The target, alkylmercury lyase from Streptomyces: MHHNAMNIELLIVPDCPNTRTAADHLHQELDRLDLRDVTFRTRTITSQAEAEAAHFTGSPTILIDGSDPFAEPGRAPGPTCRMYRAPEGLPGVPTANQLRGALADALRGEPVARHPDR

The starting design, a 65-residue minibinder: NKEYRKKMSREERAIAQQMELIVEEAADTEAGLPNFEWYLKKAKGMSKAMREYAKKLKKEFDEKR

The predicted pose of the binder on its target:
């Protein structure tokens, strides 16, 4: 099965405490959506210049078709470890529900620019 | 703090911003501690201004846990 509209990247920094959880959430939610043939690539960000070029505001960042569905406008790019806003607090990764929503939107071909604060 | 930010690079300001968020909103959470410790380790290799600010934030972090 082909999903020409979905390309997933996991952007991280070295030794990020949240990398395993982010990867686990991605695997779980892709499986839940019957998208096991969709893989993701991991890319390590190590410098300020690299972070600026990628508009990377912290690890882990999940790009779906080149866009961060949880982007927060105004945050400075940097090789940092980020927190996400969720109804139940500030986890170090998007929640399973948030990630499932972003993947489902991409699967339907909706605009990927879902603002994190909405 | 404006005084510390004047002496910090763009990378240092980005790190400081995340540490501030953890202190303000996540100090008493399971996710807050490992993230904050990652930042403390990062800051040890940085400028004097950043190291001093990180120590200030560490005291605030410990007070909120």
């Amino acid at each position: 099965m082909h999903h020409n509209a979905m390309n997933i990247e996991l952007l991280i920094v070295p030794d990020c405490p949240n990398t395993r959880t982010a990867a686990d959430h991605l695997h779980q939610e892709l499986d839940r959506l019957d998208l096991r043939d969709v893989t993701f690539r991991t890319r390590t960000i190590t410098s300020q210049a690299e972070a600026e070029a990628a508009h990377f505001t912290g690890s882990p960042t999940i790009l779906i078709d080149g866009s961060d569905p949880f982007a927060e406008p105004g945050r400075a790019p940097g090789p940092t470890c980020r927190m996400y806003r969720a109804p139940e607090g500030l986890p170090g990764v998007p929640t399973a529900n948030q990630l499932r929503g972003a993947l489902a939107d991409a699967l339907r071909g909706e605009p990927v620019a879902r603002h994190p604060d909405r | 703090n404006k005084e510390y930010r004047k002496k910090m690079s763009r990378e240092e300001r980005a790190i400081a911003q995340q540490m501030e968020l953890i202190v303000e909103e996540a100090a008493d959470t399971e996710a807050g501690l490992p993230n904050f410790e990652w930042y403390l380790k990062k800051a040890k290799g940085m400028s004097k201004a950043m190291r001093e600010y990180a120590k200030k934030l560490k005291k605030e972090f410990d007070e909120k846990r």

The site is mostly loop, including target residues V13 to P17, G74 to M83, R85 and L90 to G92, with N18, Q48 and E52 on helices. The binder meets it with helices 2 and 3. All structures and changes in binding here are predictions, not measurements.

## Step 1: W38K

The W38K variant is predicted to bind less tightly than the start, which remains the current lead. On helix 3, W38 rests against target V13, D15, P17, T80 and C81 and hydrogen-bonds to the P14 backbone. Lysine yields no reliable pose, probably because a thin, charged chain cannot replace that broad ring.

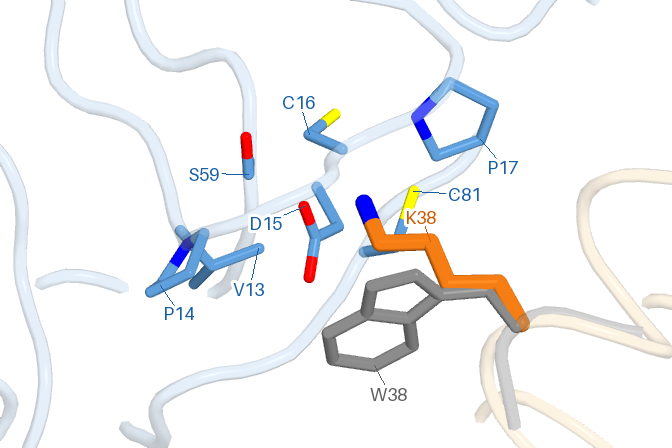
W38K laid onto the earlier pose, with the old side chain gray, the new one orange and target residues, including V13, P17 and C81, blue. Here and below, any dashes link polar atoms that lie close in one sampled model; the discussion ignores those that don't recur across predictions.

## Step 2: N35V

Predicted binding improves with N35V, which becomes the current lead. This helix 3 position trades hydrogen bonds to target N18 and the R82 backbone for packing against M83, while binder Q18 gains a hydrogen bond to target R75. A compact nonpolar group seems to suit this spot.

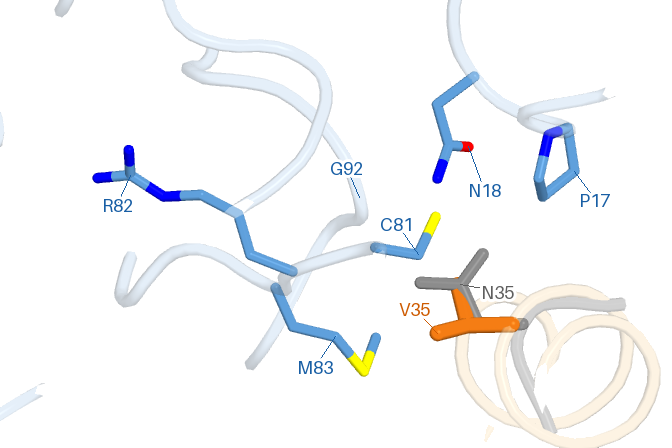
N35V beside target N18, R82 and M83.

## Step 3: W38F

W38F leaves computed affinity lower and is set aside. Phenylalanine lies against target D15, C16, P17 and C81, but gives up V13, T80 and, lacking a ring NH, the bond to P14. Binder Q18 also loses its bond to target R75.

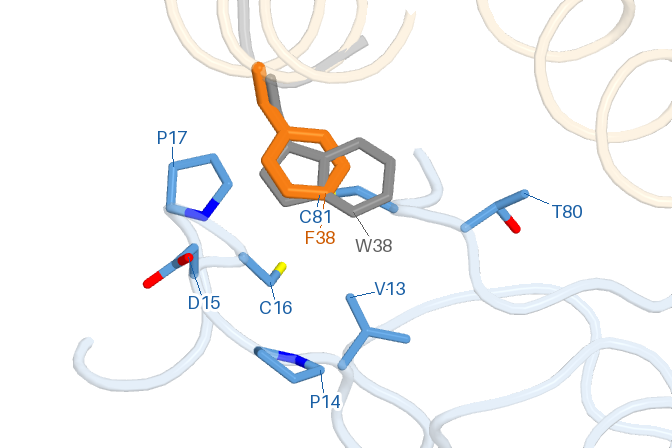
W38F with target V13 to P17, T80 and C81.

## Step 4: Q18E

With Q18E in place, modelled binding rises, and the mutation joins N35V in the current lead. On helix 2, a hydrogen bond to target R75 becomes a salt bridge, and pairing opposite charges plausibly supplies the gain.

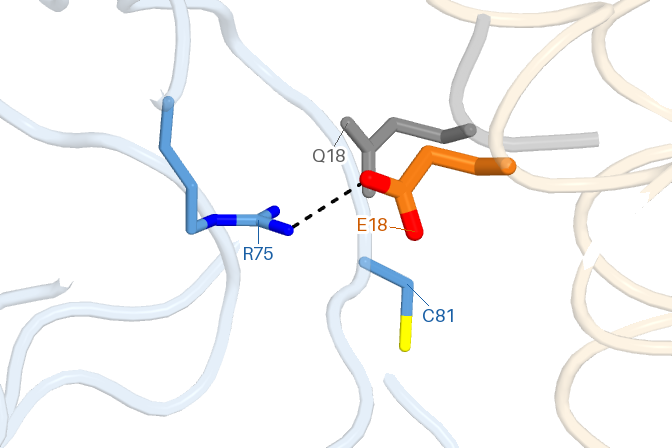
Q18E with target R75 and C81.

## Step 5: L21Y

Variant L21Y is predicted to behave much like the current lead and is not kept. On helix 2, leucine's contact with target L90 gives way to a tyrosine hydrogen bond to R85. Losses may offset this: binder E25 drops its salt bridge to target R85, and binder I15 leaves target T80.

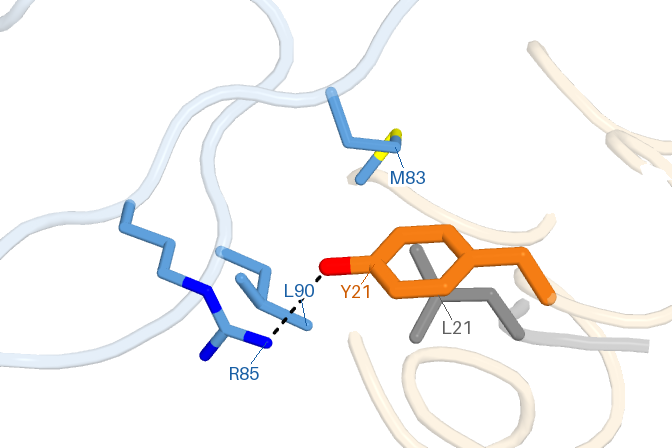
L21Y near target M83, R85 and L90.

## Step 6: G32V

The G32V variant is expected to bind about as tightly as the current lead, so glycine stays. G32, on helix 3, only grazes target M83, and valine merely brushes M83 and L90. Elsewhere, packing is gained on target Q48, E52 and P79 and lost on T80 and P91.

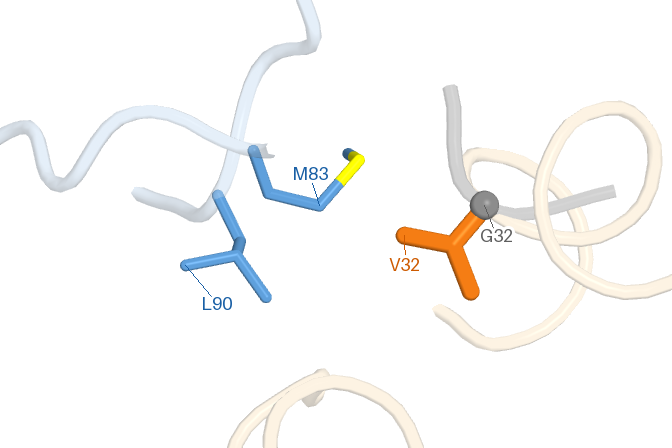
G32V beside target M83 and L90.

## Step 7: E25Q

Predicted binding suffers with E25Q, and glutamate is retained on helix 2. Its salt bridge to target R85 becomes a hydrogen bond, and glutamine's packing against target L90 apparently cannot make up for the missing charge.

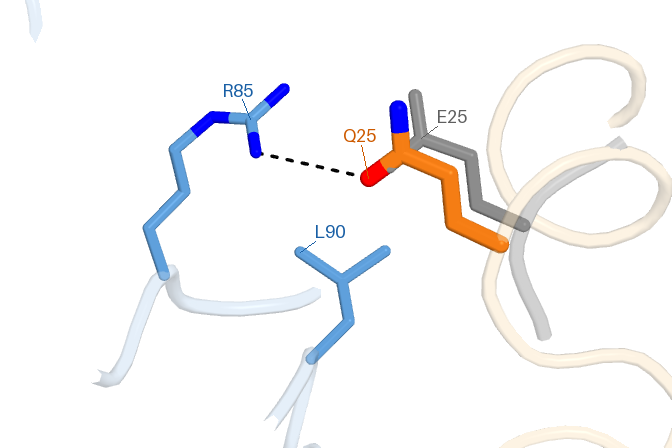
E25Q with target R85 and L90.

## Step 8: P34F

P34F leaves computed affinity far lower and is dropped. P34, on helix 3, sits against target P17, whereas the phenylalanine variant cannot be placed with confidence. The aromatic ring is probably too large for so close an approach.

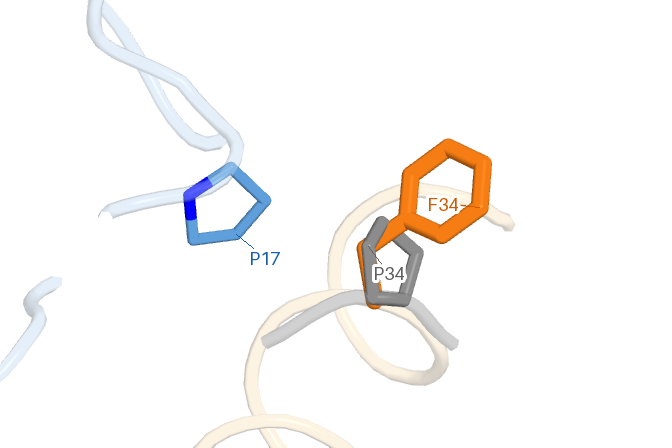
P34F opposite target P17.

## Step 9: V35A

With V35A in place, modelled binding falls sharply, so valine stays. In the current lead it touches target C81 and M83; alanine gives no dependable pose. A lone methyl group likely leaves this space underfilled.

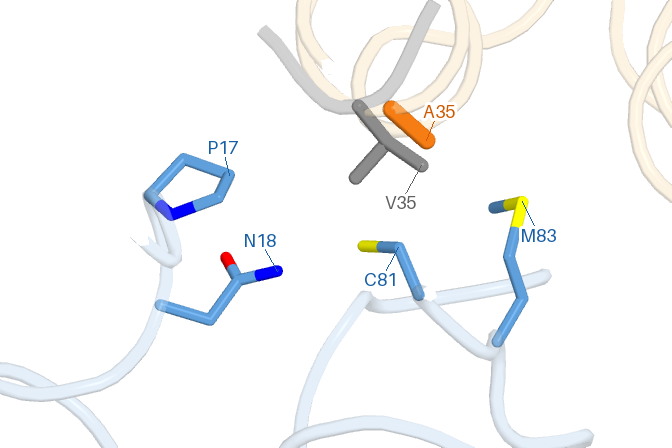
V35A among target P17, N18, C81 and M83.

## Step 10: W38F

Made now alongside E18, W38F is predicted to bind about as well as the current lead, and is not adopted. Phenylalanine again exchanges target V13, P14 and T80 for C16. This time binder Q17 gains hydrogen bonds to the target backbone at G74 and A76, and binder E11 reaches target P79, though binder I15 leaves target T80. The gains may cushion the smaller ring.

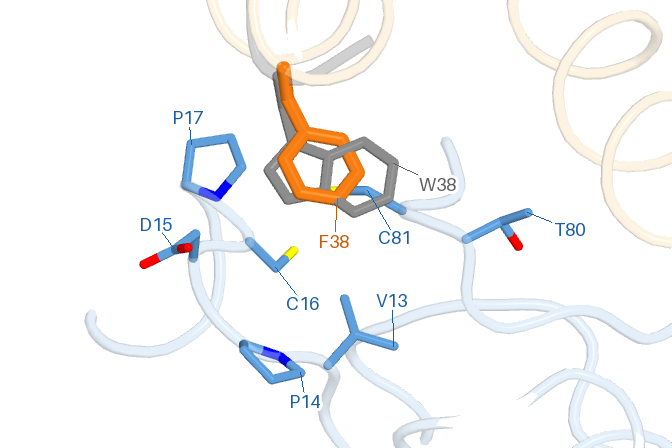
W38F beside target P14, C16, P17 and C81.

## Step 11: Y39Q

The Y39Q variant is predicted to bind far more tightly and becomes the current lead. On helix 3, glutamine keeps tyrosine's hydrogen bond to the target C81 backbone but sheds its packing on T80 and C81. Binder E11 and A14 gain contact with target P79 and A76, respectively, and binder Q17 bonds to the target G74 backbone. Removing the ring may let helix 2 settle closer.

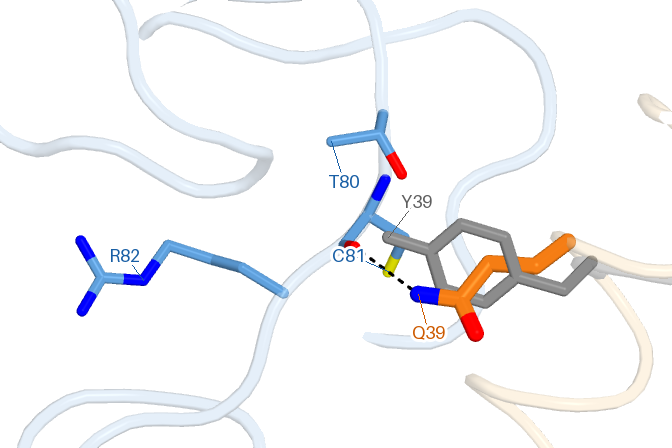
Y39Q with target T80, C81 and R82.

## Step 12: Q39R

Computed binding suffers badly with Q39R, so glutamine stays. Where Q39 bonds to the target C81 backbone, arginine produces no trustworthy pose. Its length, or its positive charge near an arginine-bearing target loop, could be responsible.

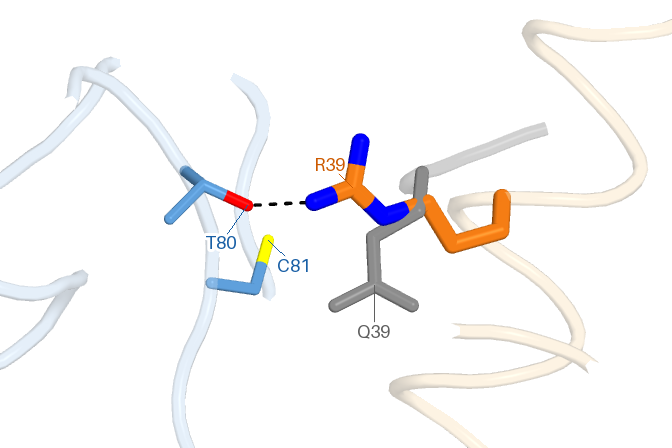
Q39R beside target T80 and C81.

## Step 13: A14E

A14E leaves predicted affinity much lower and is discarded. A14, on helix 2, fits against target A76, and the glutamate variant has no convincing placement. There is probably little room here for a longer, charged side chain.

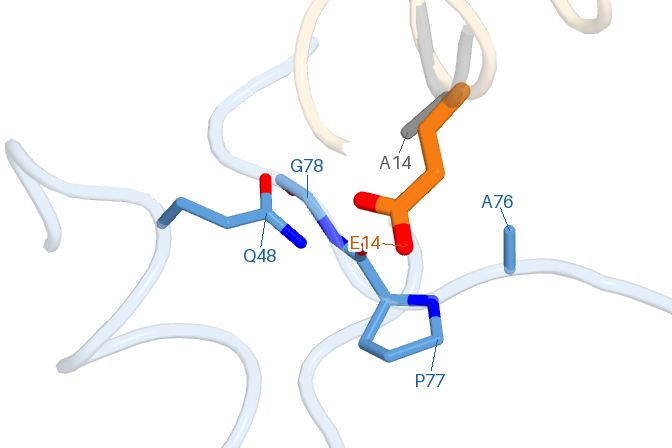
A14E laid onto the earlier pose, near target Q48, A76, P77 and G78.

## Step 14: V35W

With V35W in place, modelled binding falls steeply, and the current lead stands. V35 now nestles against target C81, R82 and M83. Tryptophan gives no reliable complex, presumably because it overfills that space.

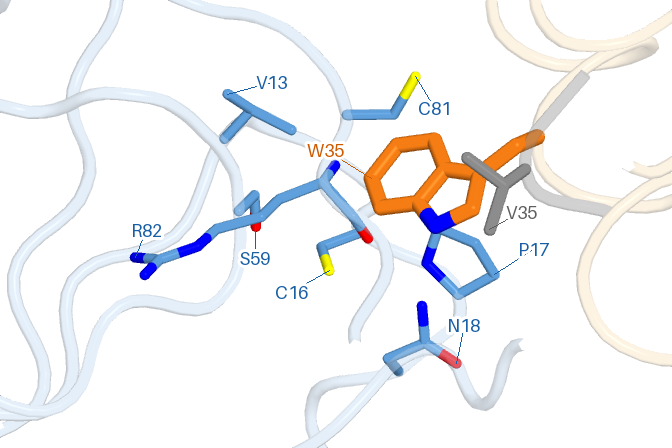
V35W among target P17, N18, C81 and R82.

## Step 15: L21R

Variant L21R is predicted to be roughly equivalent to the current lead and is not kept. L21 now only skims target R75, M83 and R85. Arginine forms a salt bridge with target E72, bonds to the M83 backbone and lies against R75 and L90. Repulsion from nearby target R75, R82 and R85 may cancel these gains.

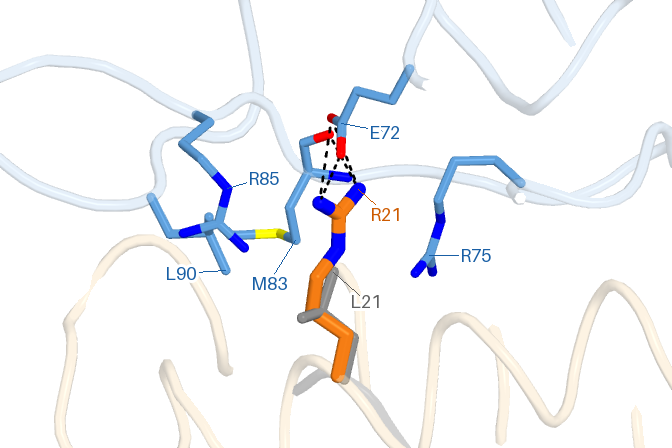
L21R with target E72, R75, M83, R85 and L90.

## Step 16: P34V

The P34V variant is expected to bind about as tightly as the current lead, which keeps proline. Valine preserves the contact with target P17, suggesting that compact size matters more here than the proline ring itself.

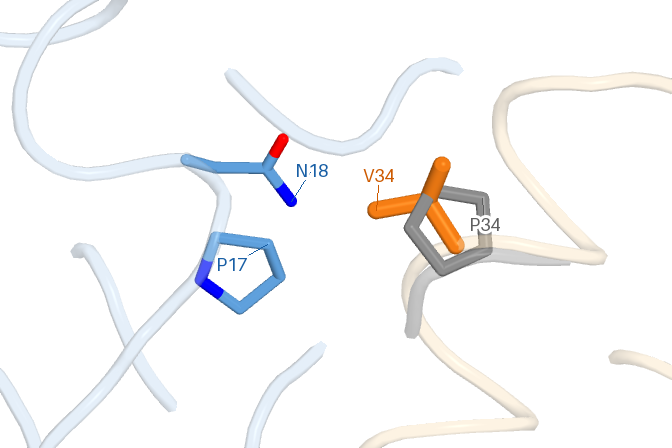
P34V beside target P17 and N18.

## Step 17: E18M

Predicted binding is essentially unaffected by E18M, and glutamate stays. Methionine loses the salt bridge to target R75 but still lies along R75 and R82 and adds M83. Extra packing, including that of binder Q17 on target R75, may substitute for the charge pair.

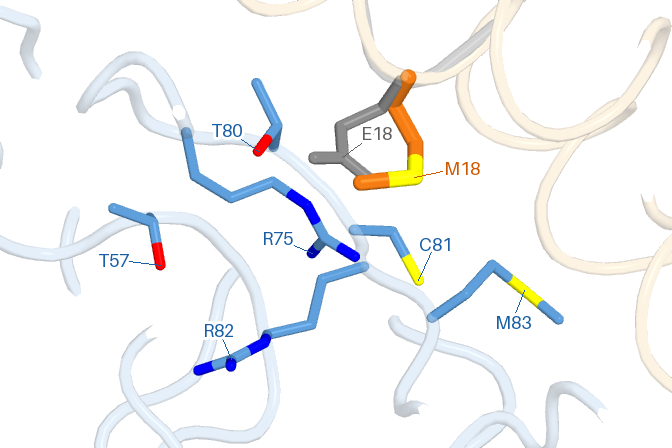
E18M with target R75, R82 and M83.

## Step 18: G32W

G32W leaves computed affinity far lower and is dropped. Glycine scarcely meets target M83, yet tryptophan allows no credible pose. The gap that accepts valine is probably too narrow for a double ring.

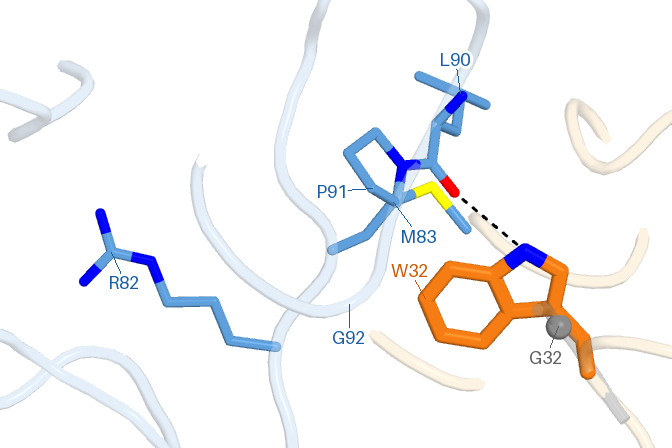
G32W near target M83, L90 and P91.

## Step 19: V35L

With V35L in place, modelled binding falls a long way, so valine remains. Leucine keeps target C81 but exchanges R82 and M83 for G92. Binder A14, E18 and A26 lose their packing on target A76, R75 and L90, respectively, as though the longer side chain levers helix 2 away.

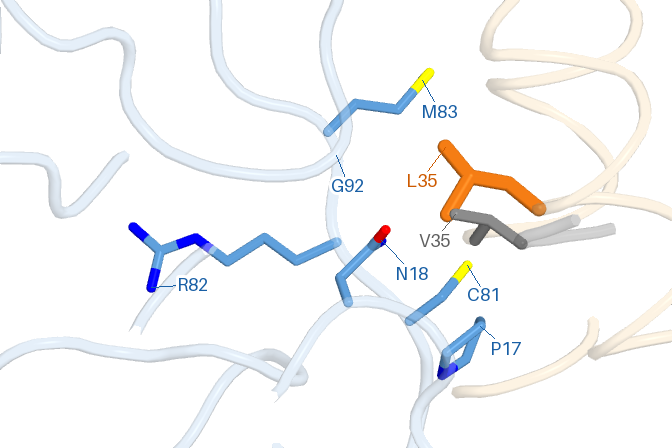
V35L among target C81, R82, M83 and G92.

## The resulting design

The best design carries N35V, Q18E and Y39Q and is predicted to bind far better than the start, with a confidently modelled interface.

Its sequence: NKEYRKKMSREERAIAQEMELIVEEAADTEAGLPVFEWQLKKAKGMSKAMREYAKKLKKEFDEKR

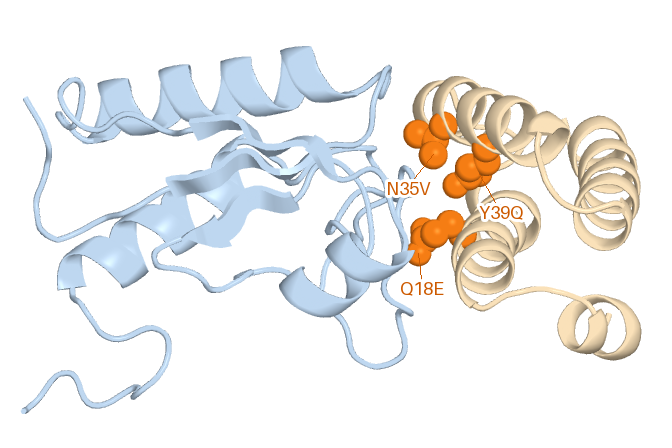
The final complex, with the target pale blue, the binder pale orange and the side chains of E18, V35 and Q39 as orange spheres.

## What this target wants

On binder helix 3, the predictions favor a closely sized fit. Position 35 wants valine against target C81 to M83: asparagine does less well, and alanine, leucine and tryptophan far worse. Position 39 favors glutamine, bonded to the target C81 backbone, over tyrosine or arginine. Tryptophan is the safest choice at 38, where phenylalanine keeps pace in only one background and lysine does worse. Position 34 needs something compact, proline or valine, against target P17.

On binder helix 2, they favor glutamate at 25 facing target R85, either glutamate or methionine at 18 along target R75, and alanine over glutamate at 14. Extra polar contacts from binder position 21 bring no predicted gain. Avoid large aromatic rings at binder positions 32, 34 and 35, and positive charge at 38 and 39.